Sequence changes in an antibody Fv modelled against a cupin domain protein

The target was a cupin domain-containing protein from Pseudomonadaceae.

Target sequence: MITYSSANKDDELVYIGSPESLGATTLSETEIKLYARLDLGGGEAPLTTGLFEVTKGRFRFTYPFSELATLIEGEIEITDESGNSVTYEGGDGRSWFIRKGATVIWDVKSEKARKSFFSATTDI

Starting Fv, numbered sequentially along each chain: VH: QVQLQESGPGLVKPSETLSLTCTVSGGSIKGEIWSWIRQPPGKGLEWIGYILDDEPIGYNPSLKSRVTISVDTAKNQFSLNLNSVTAADTAVYYCARANKEFRPNVLFLYGLAVWGQGTPVTVSS VL: DIVMTQSPLSLPVTPGEPASMSCRSSQSLEDSSGSNYLDWYLQKPGQSPQLLIYLASKRASGVSDRFSGSGSGTNFTLKISRVEAEDVGVYYCMQNRRRSVTFGPGTKVDIK

In silico complex, binder last:
């Protein structure tokens, strides 16, 4: 059993680049850095779980996978293609689901934000 | 198509710094994983390091104390500096791009798919 | 840290016949998902290396189906189903486990 909570806010993560390294587009002037750790999956596995961290800034991303995620630390706003926005704060118990193919804008309000995630590259 | 071209001096004196540049054309340097590899005359391939954006993500432990890899986004170039060279650093130097794929929240790195033509460097007095 | 060895170091071949070579690593190249971080490269005389196989068994774009890779963990094989004159060169295996890279010493393939 793997548990994700505020206790994971300082776990070591690996640098994975900038939004451009993911095929996303940085929209703010600040440099955005991304970090992650996989706990299950990897390589060509269709299902994965782990931690992801992003620094302050705004970027647009079209998801090449579907994802259920929960914010552990920080404050972010996610805006969908219809212009609907939701603000999440670490520890508020809220999760989001974004379907493969969806385009969103991430706006990281805090100096950094960290999520736990479960992601699938297969269609659902 | 992305193309890579190494450039720099072909002759470097012992104890000096070897400086090479890889010019990237047909694609953007940001968001990709770049590498330097060398091959001494008549010998096998030796990896030098990886860089992603402006952050090195690995160096060969045997070279780590002497090597710096950096990126110049404005010029669409990345560079190699190797300090305190000796005759053992005589080699053909290649730049390369790694294949990458964004898997859920991780960059999956597989294979050096695009290579420059190589530039020979001799370390001699 | 991970030592790569290749066998044989020299492989004389006859055009039209199959060829096989092996690569071993001092530590497992397999991650928890079962992916094996092992590449094969061909360096033809006077040329830059070219990627043939990645993840132990996947052919790179444009590579002939005469080439196949197999193996897992610490033991890997590259096969050429039918050798052609253009296959001459040095074949290197390469591990890329945990963003640390080591090449094998190479297998030199020449026509008999």
């Amino acid at each position: 059993m793997i548990t994700y909570s505020s206790a994971n806010k300082d776990d070591e993560l690996v640098y994975i680049g900038s939004p451009e390294s993911l095929g996303a587009t940085t929209l703010s002037e600040t440099e955005i850095k991304l970090y992650a750790r996989l706990d299950l999956g990897g390589g060509e596995a269709p299902l994965t779980t782990g931690l992801f961290e992003v620094t302050k800034g705004r970027f647009r991303f079209t998801y090449p996978f579907s994802e259920l995620a929960t914010l552990i630390e920080g404050e972010i706003e996610i805006t969908d293609e219809s212009g609907n926005s939701v603000t999440y704060e670490g520890g508020d118990g809220r999760s989001w689901f974004i379907r493969k193919g969806a385009t969103v804008i991430w706006d990281v309000k805090s100096e950094k934000a960290r999520k736990s995630f479960f992601s699938a590259t297969t269609d659902i | 198509q992305v193309q890579l071209q190494e450039s720099g001096p072909g002759l470097v004196k012992p104890s000096e710094t070897l400086s090479l540049t890889c010019t990237v054309s047909g694609g953007s340097i940001k968001g990709e994983i770049w590498s330097w590899i060398r091959q001494p005359p008549g010998k096998g391939l030796e990896w030098i390091g990886y860089i992603l954006d402006d952050e090195p993500i690995g160096y060969n432990p045997s070279l780590k104390s002497r090597v710096t890899i950096s990126v110049d986004t404005a010029k669409n170039q990345f560079s190699l500096n190797l300090n305190s060279v000796t005759a053992a650093d005589t080699a053909v130097y290649y730049c390369a791009r790694a294949n990458k794929e964004f898997r859920p929240n991780v960059l999956f790195l597989y294979g050096l798919a695009v290579w420059g033509q190589g530039t020979p460097v001799t370390v001699s007095s | 840290d991970i030592v790569m060895t290749q066998s044989p170091l020299s492989l004389p071949v006859t055009p039209g016949e199959p060829a096989s070579m092996s690569c071993r690593s001092s530590q497992s190249l397999e991650d928890s998902s079962g992916s094996n971080y092992l590449d094969w490269y061909l360096q033809k005389p006077g040329q830059s290396p070219q990627l043939l196989i990645y993840l132990a068994s996947k052919r790179a774009s444009g590579v002939s189906d005469r080439f196949s890779g197999s193996g897992s963990g610490t033991n890997f094989t590259l096969k050429i189903s039918r050798v052609e004159a253009e296959d001459v060169g040095v074949y290197y295996c390469m591990q890329n486990r945990r963003r640390s890279v080591t090449f094998g010493p190479g297998t030199k393939v020449d026509i008999k």

All structures and changes in binding described here were computed predictions, not laboratory measurements.

With VH E55W, the complex was predicted to be less stable than with the starting design. In CDR-H2, the glutamate had lain against target Y15 and formed a salt bridge with target K33. Tryptophan is bulkier and cannot supply that charge, which may explain the loss, but the candidate could not be placed reliably enough to read new contacts. The starting design remained the incumbent.

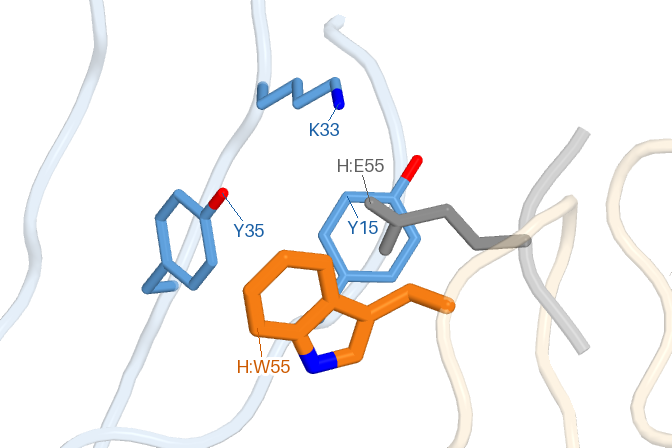
VH E55W is shown with the old side chain in gray, the new one in orange, and target Y15, K33 and Y35 in blue. The close-ups each come from a single predicted structure, whose polar contacts are dashed; the text counts only contacts that most of the models share.

VH L52I was flagged for a predicted loss of affinity. This CDR-H2 leucine had rested along target strand residues Y15, I16 and G17, whereas isoleucine no longer reached I16. Branching closer to the backbone probably suited the strand less well. A like-charge approach between VH D54 and target E31 also disappeared, without rescuing the candidate.

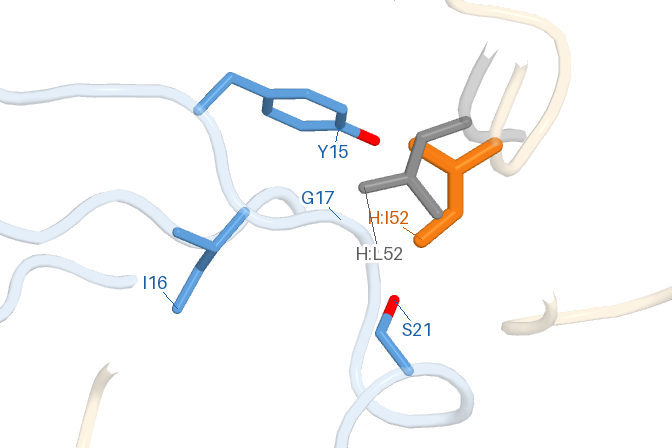
VH L52I is shown with target Y15, I16, G17 and S21.

After VH R103H and VL S33D, predicted binding improved. In CDR-H3, the arginine had only grazed target G43 and E44, while histidine settled against G43 and hydrogen-bonded to its backbone. In CDR-L1, the serine had bonded to the target G42 backbone and touched G42 and A45; aspartate instead lay along G41 to G43, bonding to the backbones of G41 and G43. VH N105 also gained a hydrogen bond to target S119. Glycine-rich loops leave their backbone accessible, so closer engagement of this one plausibly helped, though neither change was tested alone. Both were carried forward.

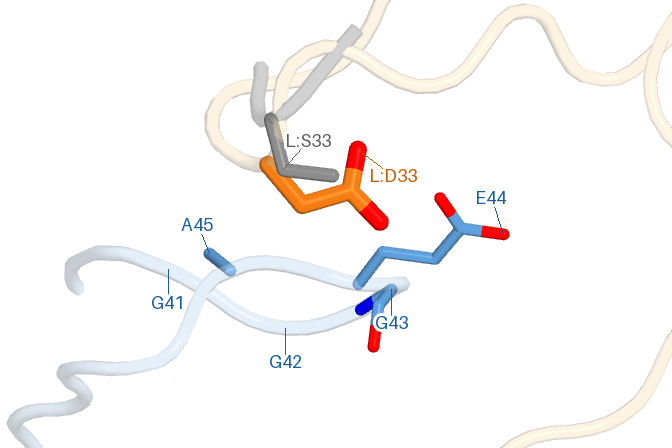
VL S33D is shown with target G41, G42, G43, E44 and A45.

The candidate with VH G31L and VH E55P was predicted to bind far more loosely than the incumbent and was dropped. The CDR-H1 glycine had scarcely met target S21, but the glutamate had engaged target Y15, K33 and, through a hydrogen bond, Y35. No dependable arrangement of the new complex emerged. Proline removes the charge and restricts the backbone, a plausible cost, although the added leucine may also have contributed.

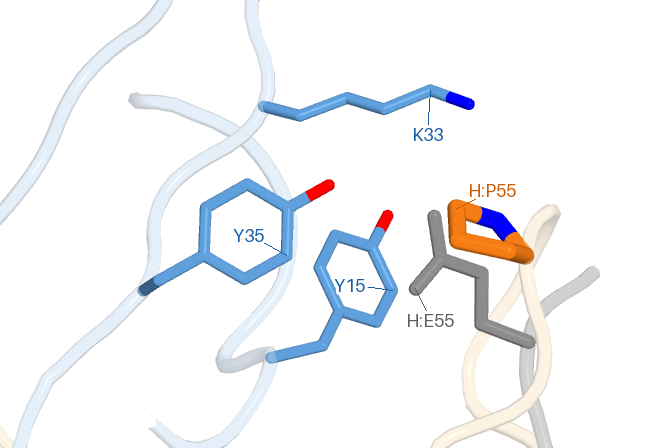
VH E55P is shown with target Y15, K33 and Y35.

Modelled in complex with the target, the VL S32T variant seemed no different as a binder. Serine had only brushed target D39, L40 and G41. Threonine hydrogen-bonded to the G41 backbone, but neighbouring VL D33 lost its bond to target G43, so the effects may have cancelled. The change was not kept.

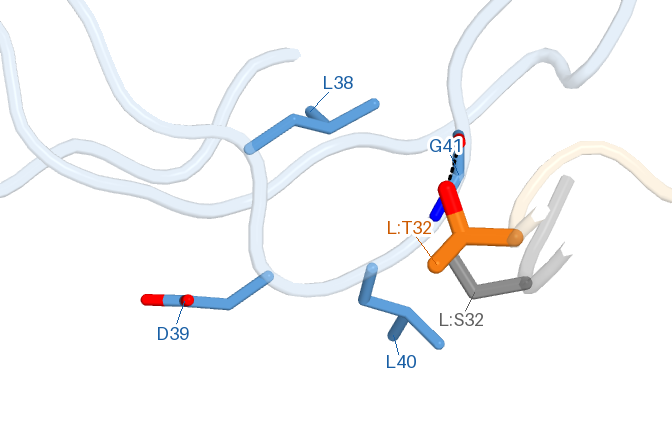
VL S32T is shown with target L38, D39, L40 and G41.

VH D53T with VH N105F was estimated to diminish binding greatly. Threonine gave up the aspartate's hydrogen bond and close contact with target Y15. In CDR-H3, the asparagine had sat against target F52 and F117 while hydrogen-bonding to E67, K115 and S119. Phenylalanine reached more nonpolar surface, including target L22 and F65, but made none of those bonds, and VL D33 also lost its bonds to the target loop. Leaving charged target groups without a polar partner was probably costly, though the two changes could not be separated. The incumbent stood.

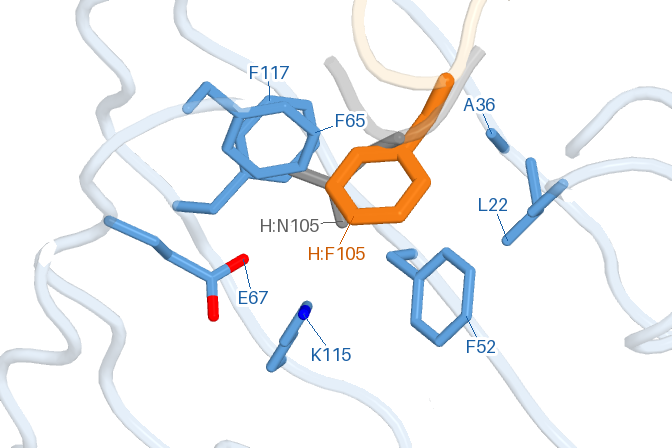
VH N105F is shown with target L22, A36, F52, F65, E67, K115 and F117.

On acquiring VH L52I and VL D33S, the Fv was expected to form a less stable complex. Isoleucine kept target Y15 but lost I16 and G17. The restored serine bonded to the backbone of target G42 instead of G41 and G43, and VL R99 lost its bond to target Y15. Because VH L52I had already fared worse alone, it may have accounted for the decline. Neither change was retained.

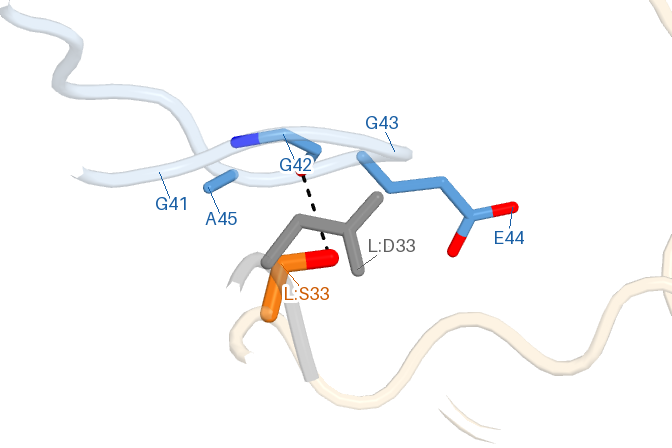
VL D33S is shown with target G41, G42, G43, E44 and A45.

The pairing of VH F102L and VH V106R, both in CDR-H3, brought a computed loss of affinity and was set aside. The phenylalanine had leaned on target L22 and F65, whereas leucine found no lasting contact. Arginine preserved the valine's contact with target L38 and reached G42, but VH H103 and VL D33 no longer sat against target G43. Either the missing ring or a long, charged side chain beside that loop could have been responsible.

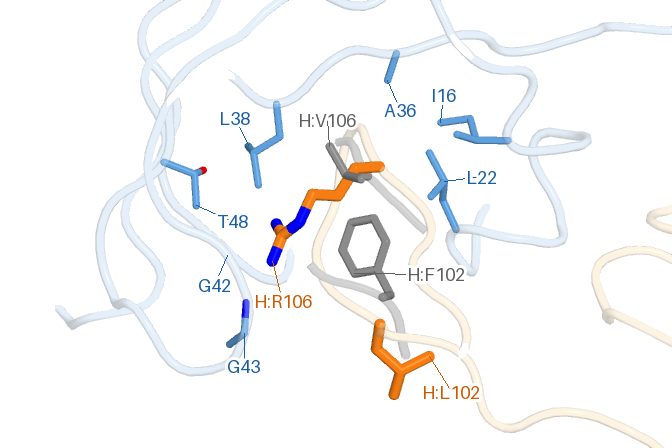
VH V106R and VH F102L are shown with target I16, L22, A36, L38, G42, G43 and T48.

Following VL D33S and VL R99W, modelled binding was essentially unchanged. Serine again exchanged bonds to target G41 and G43 for one to G42. In CDR-L3, tryptophan kept the arginine's contact with target V14 but lost its bond to the Y15 backbone, while VH F102 gained contact with target I16. Unless the changes offset each other, neither replaced side chain was essential. The incumbent was retained.

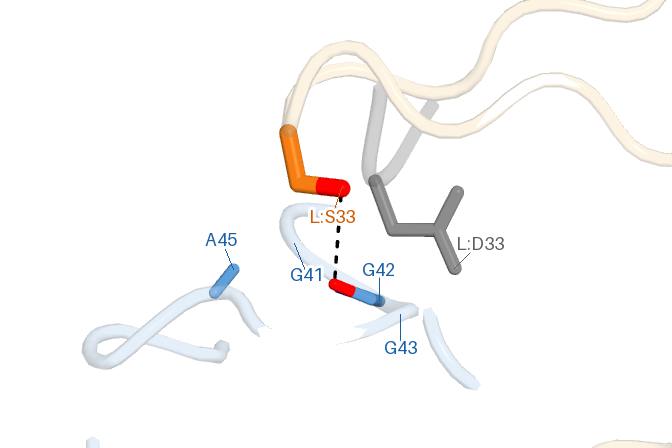
VL D33S is shown with target G41, G42, G43 and A45.

The candidate carrying VH F102Y and VH N105Q was predicted to bind more tightly than the incumbent. Tyrosine kept target L22, left F65, and met I16 and S21, adding a hydrogen bond to the I16 backbone. Glutamine, one methylene longer than asparagine, retained the bonds to target E67, K115 and S119 and touched F65 as well as F52 and F117. Both residues thus combined packing with polar bonding, which may have outweighed losses such as the salt bridge from VL K58 to target E44. The pair entered the incumbent together.

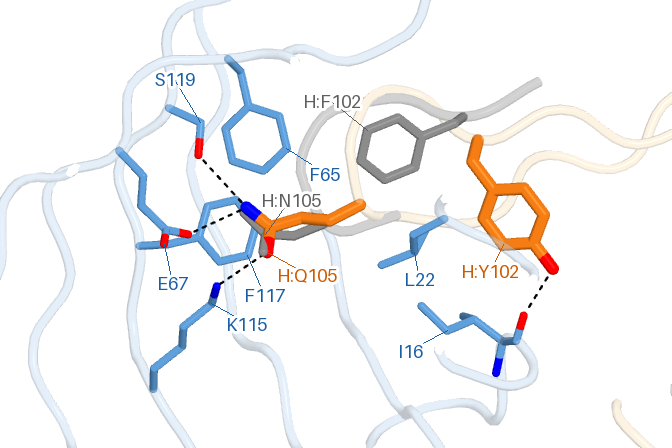
VH N105Q and VH F102Y are shown with target I16, L22, F65, E67, K115, F117 and S119.

In the modelled complex, the variant with VH L52F and VH V106R appeared a far weaker binder and was discarded. Phenylalanine added target G17 to the leucine's contacts with Y15 and I16, while arginine kept target L38 but lost the valine's contact with A36. Elsewhere, VH Y102, P104 and F108 lost their packing against target L22, T48 and L38, respectively. The extra bulk of one or both residues may have unseated CDR-H3.

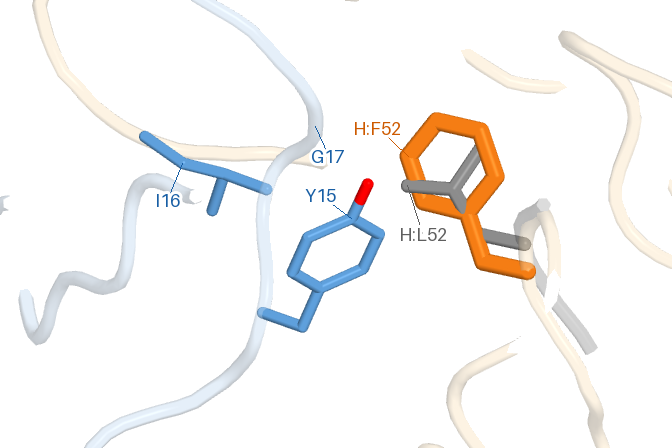
VH L52F is shown with target Y15, I16 and G17.

VH Y102V together with VH P104I was estimated to weaken binding. Valine only skimmed target S21 and L22 and lacked the tyrosine's bond to the I16 backbone. Isoleucine maintained the proline's contacts with target T48, F65 and T121 and added S119. The visible losses lay at VH position 102, but removing proline could also have made the loop more flexible. Neither change was adopted.

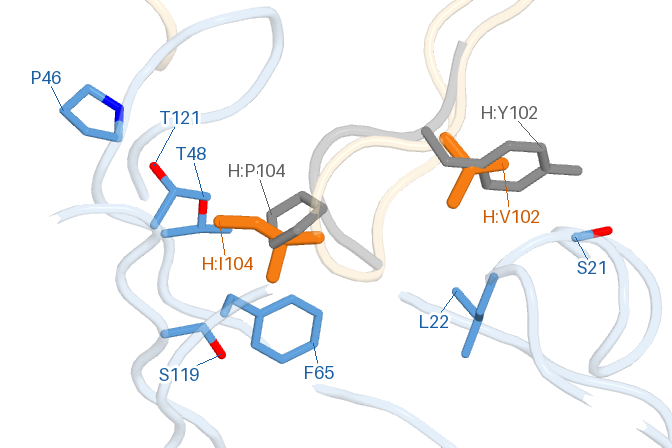
VH P104I and VH Y102V are shown with target S21, L22, P46, T48, F65, S119 and T121.

With VL S32T introduced into the current incumbent, the complex was predicted to be about as stable as before. Threonine extended the serine's packing from target L40 to D39 and G41 and remained hydrogen-bonded to G41, although the bond between their backbones was lost. The added methyl group seemed merely tolerated, and serine stayed.

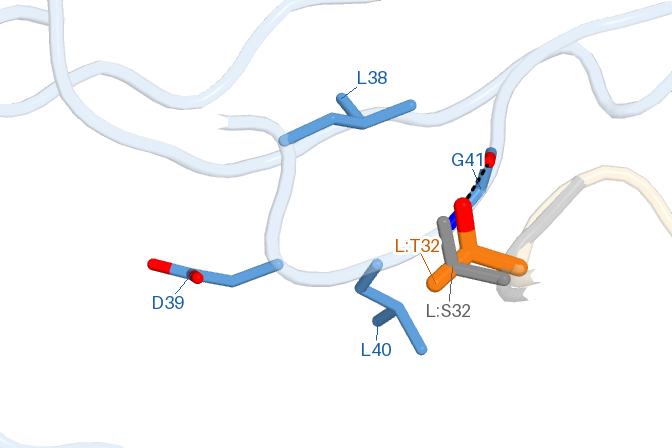
VL S32T is shown beside target L38, D39, L40 and G41.

VH L52S with VH F108I was flagged for lower predicted affinity. Serine held target Y15 but not I16, and isoleucine in CDR-H3 hardly reached target L38, on which the phenylalanine had rested. Reduced hydrophobic contact was a likely cause, and recovery of the salt bridge between VL K58 and target E44 did not compensate. The candidate was rejected.

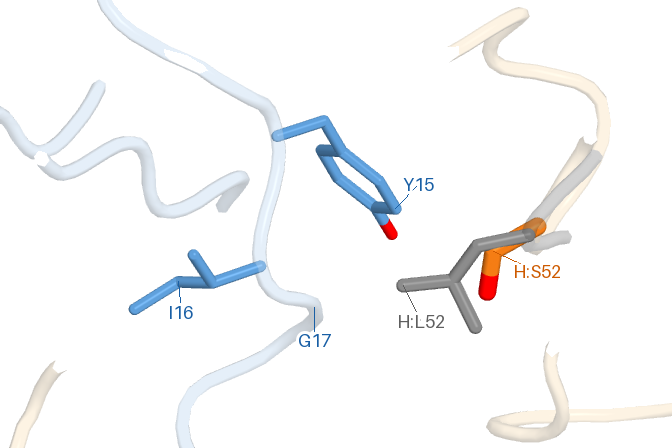
VH L52S is shown with target Y15, I16 and G17.

After VH D54N and VH F108V, computed binding stayed about the same, and the incumbent was kept. Asparagine removed the negative charge near target E31, valine lost the phenylalanine's contact with target L38, and neither touched the target consistently. Relief of repulsion may have balanced the lost packing, or both positions may have mattered little.

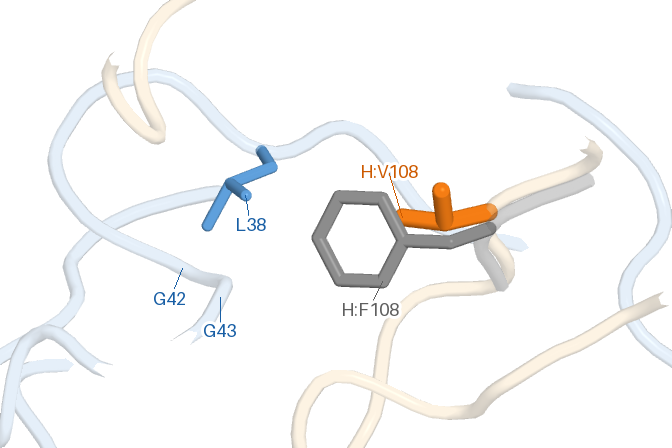
VH F108V is shown with target L38, G42 and G43.

The VL D33G candidate was predicted to bind far more tightly than the incumbent and replaced it. Aspartate had touched target G42 and shared a main-chain hydrogen bond with G41, whereas glycine made only glancing contact with target A45, so its own contacts did not explain the gain. However, VH H103 traded packing against target G42 for E44 and bonded to the A45 backbone, VH I57 met target V14, and VH D54 no longer lay near target E31. A small, flexible residue may have let the Fv settle into a better position.

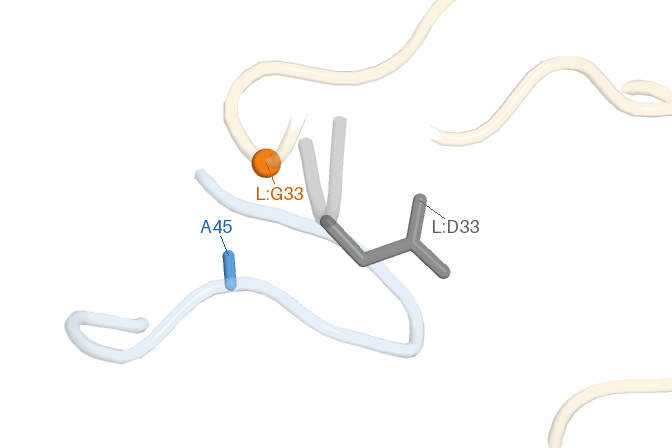
VL D33G is shown with target A45, with the old binder laid onto the new pose.

The best design overall combined VH F102Y, R103H and N105Q with VL S33G, reached by way of aspartate. Its predicted binding was far better than that of the starting design, and its interface was modelled with confidence.

Final Fv: VH: QVQLQESGPGLVKPSETLSLTCTVSGGSIKGEIWSWIRQPPGKGLEWIGYILDDEPIGYNPSLKSRVTISVDTAKNQFSLNLNSVTAADTAVYYCARANKEYHPQVLFLYGLAVWGQGTPVTVSS VL: DIVMTQSPLSLPVTPGEPASMSCRSSQSLEDSGGSNYLDWYLQKPGQSPQLLIYLASKRASGVSDRFSGSGSGTNFTLKISRVEAEDVGVYYCMQNRRRSVTFGPGTKVDIK

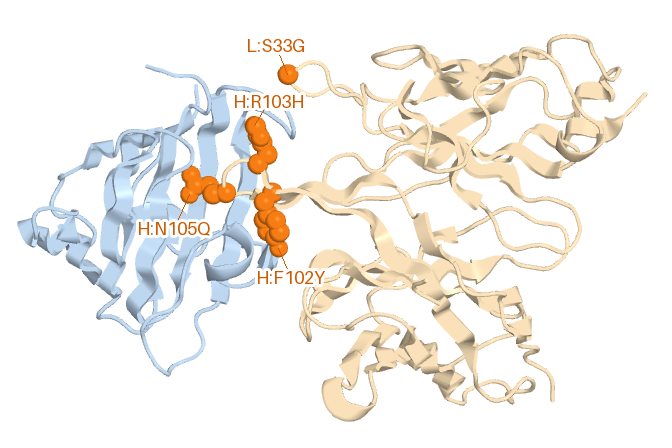
The whole final complex is shown with the target in pale blue, the binder in pale orange, and side chains that differ from the start as orange spheres.

Taken together, the predictions favored an interface centred on CDR-H3. At VH 105 they favored an amide able to bond to target E67, K115 and S119 among aromatic neighbours, together with a tyrosine at VH 102 reaching target I16 and L22. Compact nonpolar residues persisted at VH 104 and 106. In CDR-H2, they favored leucine at VH 52 against target Y15 and I16, and glutamate at VH 55 opposite target K33, with VH D53 bonding to Y15. The target loop from G41 to A45 was best met by a backbone-bonding histidine at VH 103 and glycine at VL 33, while VL 32 accepted serine or threonine.

The predictions disfavored isoleucine at VH 52 and tryptophan at VH 55. On the less direct evidence of paired changes, they also argued against serine or phenylalanine at VH 52, proline at VH 55, aliphatic residues at VH 102, phenylalanine at VH 105 and arginine at VH 106.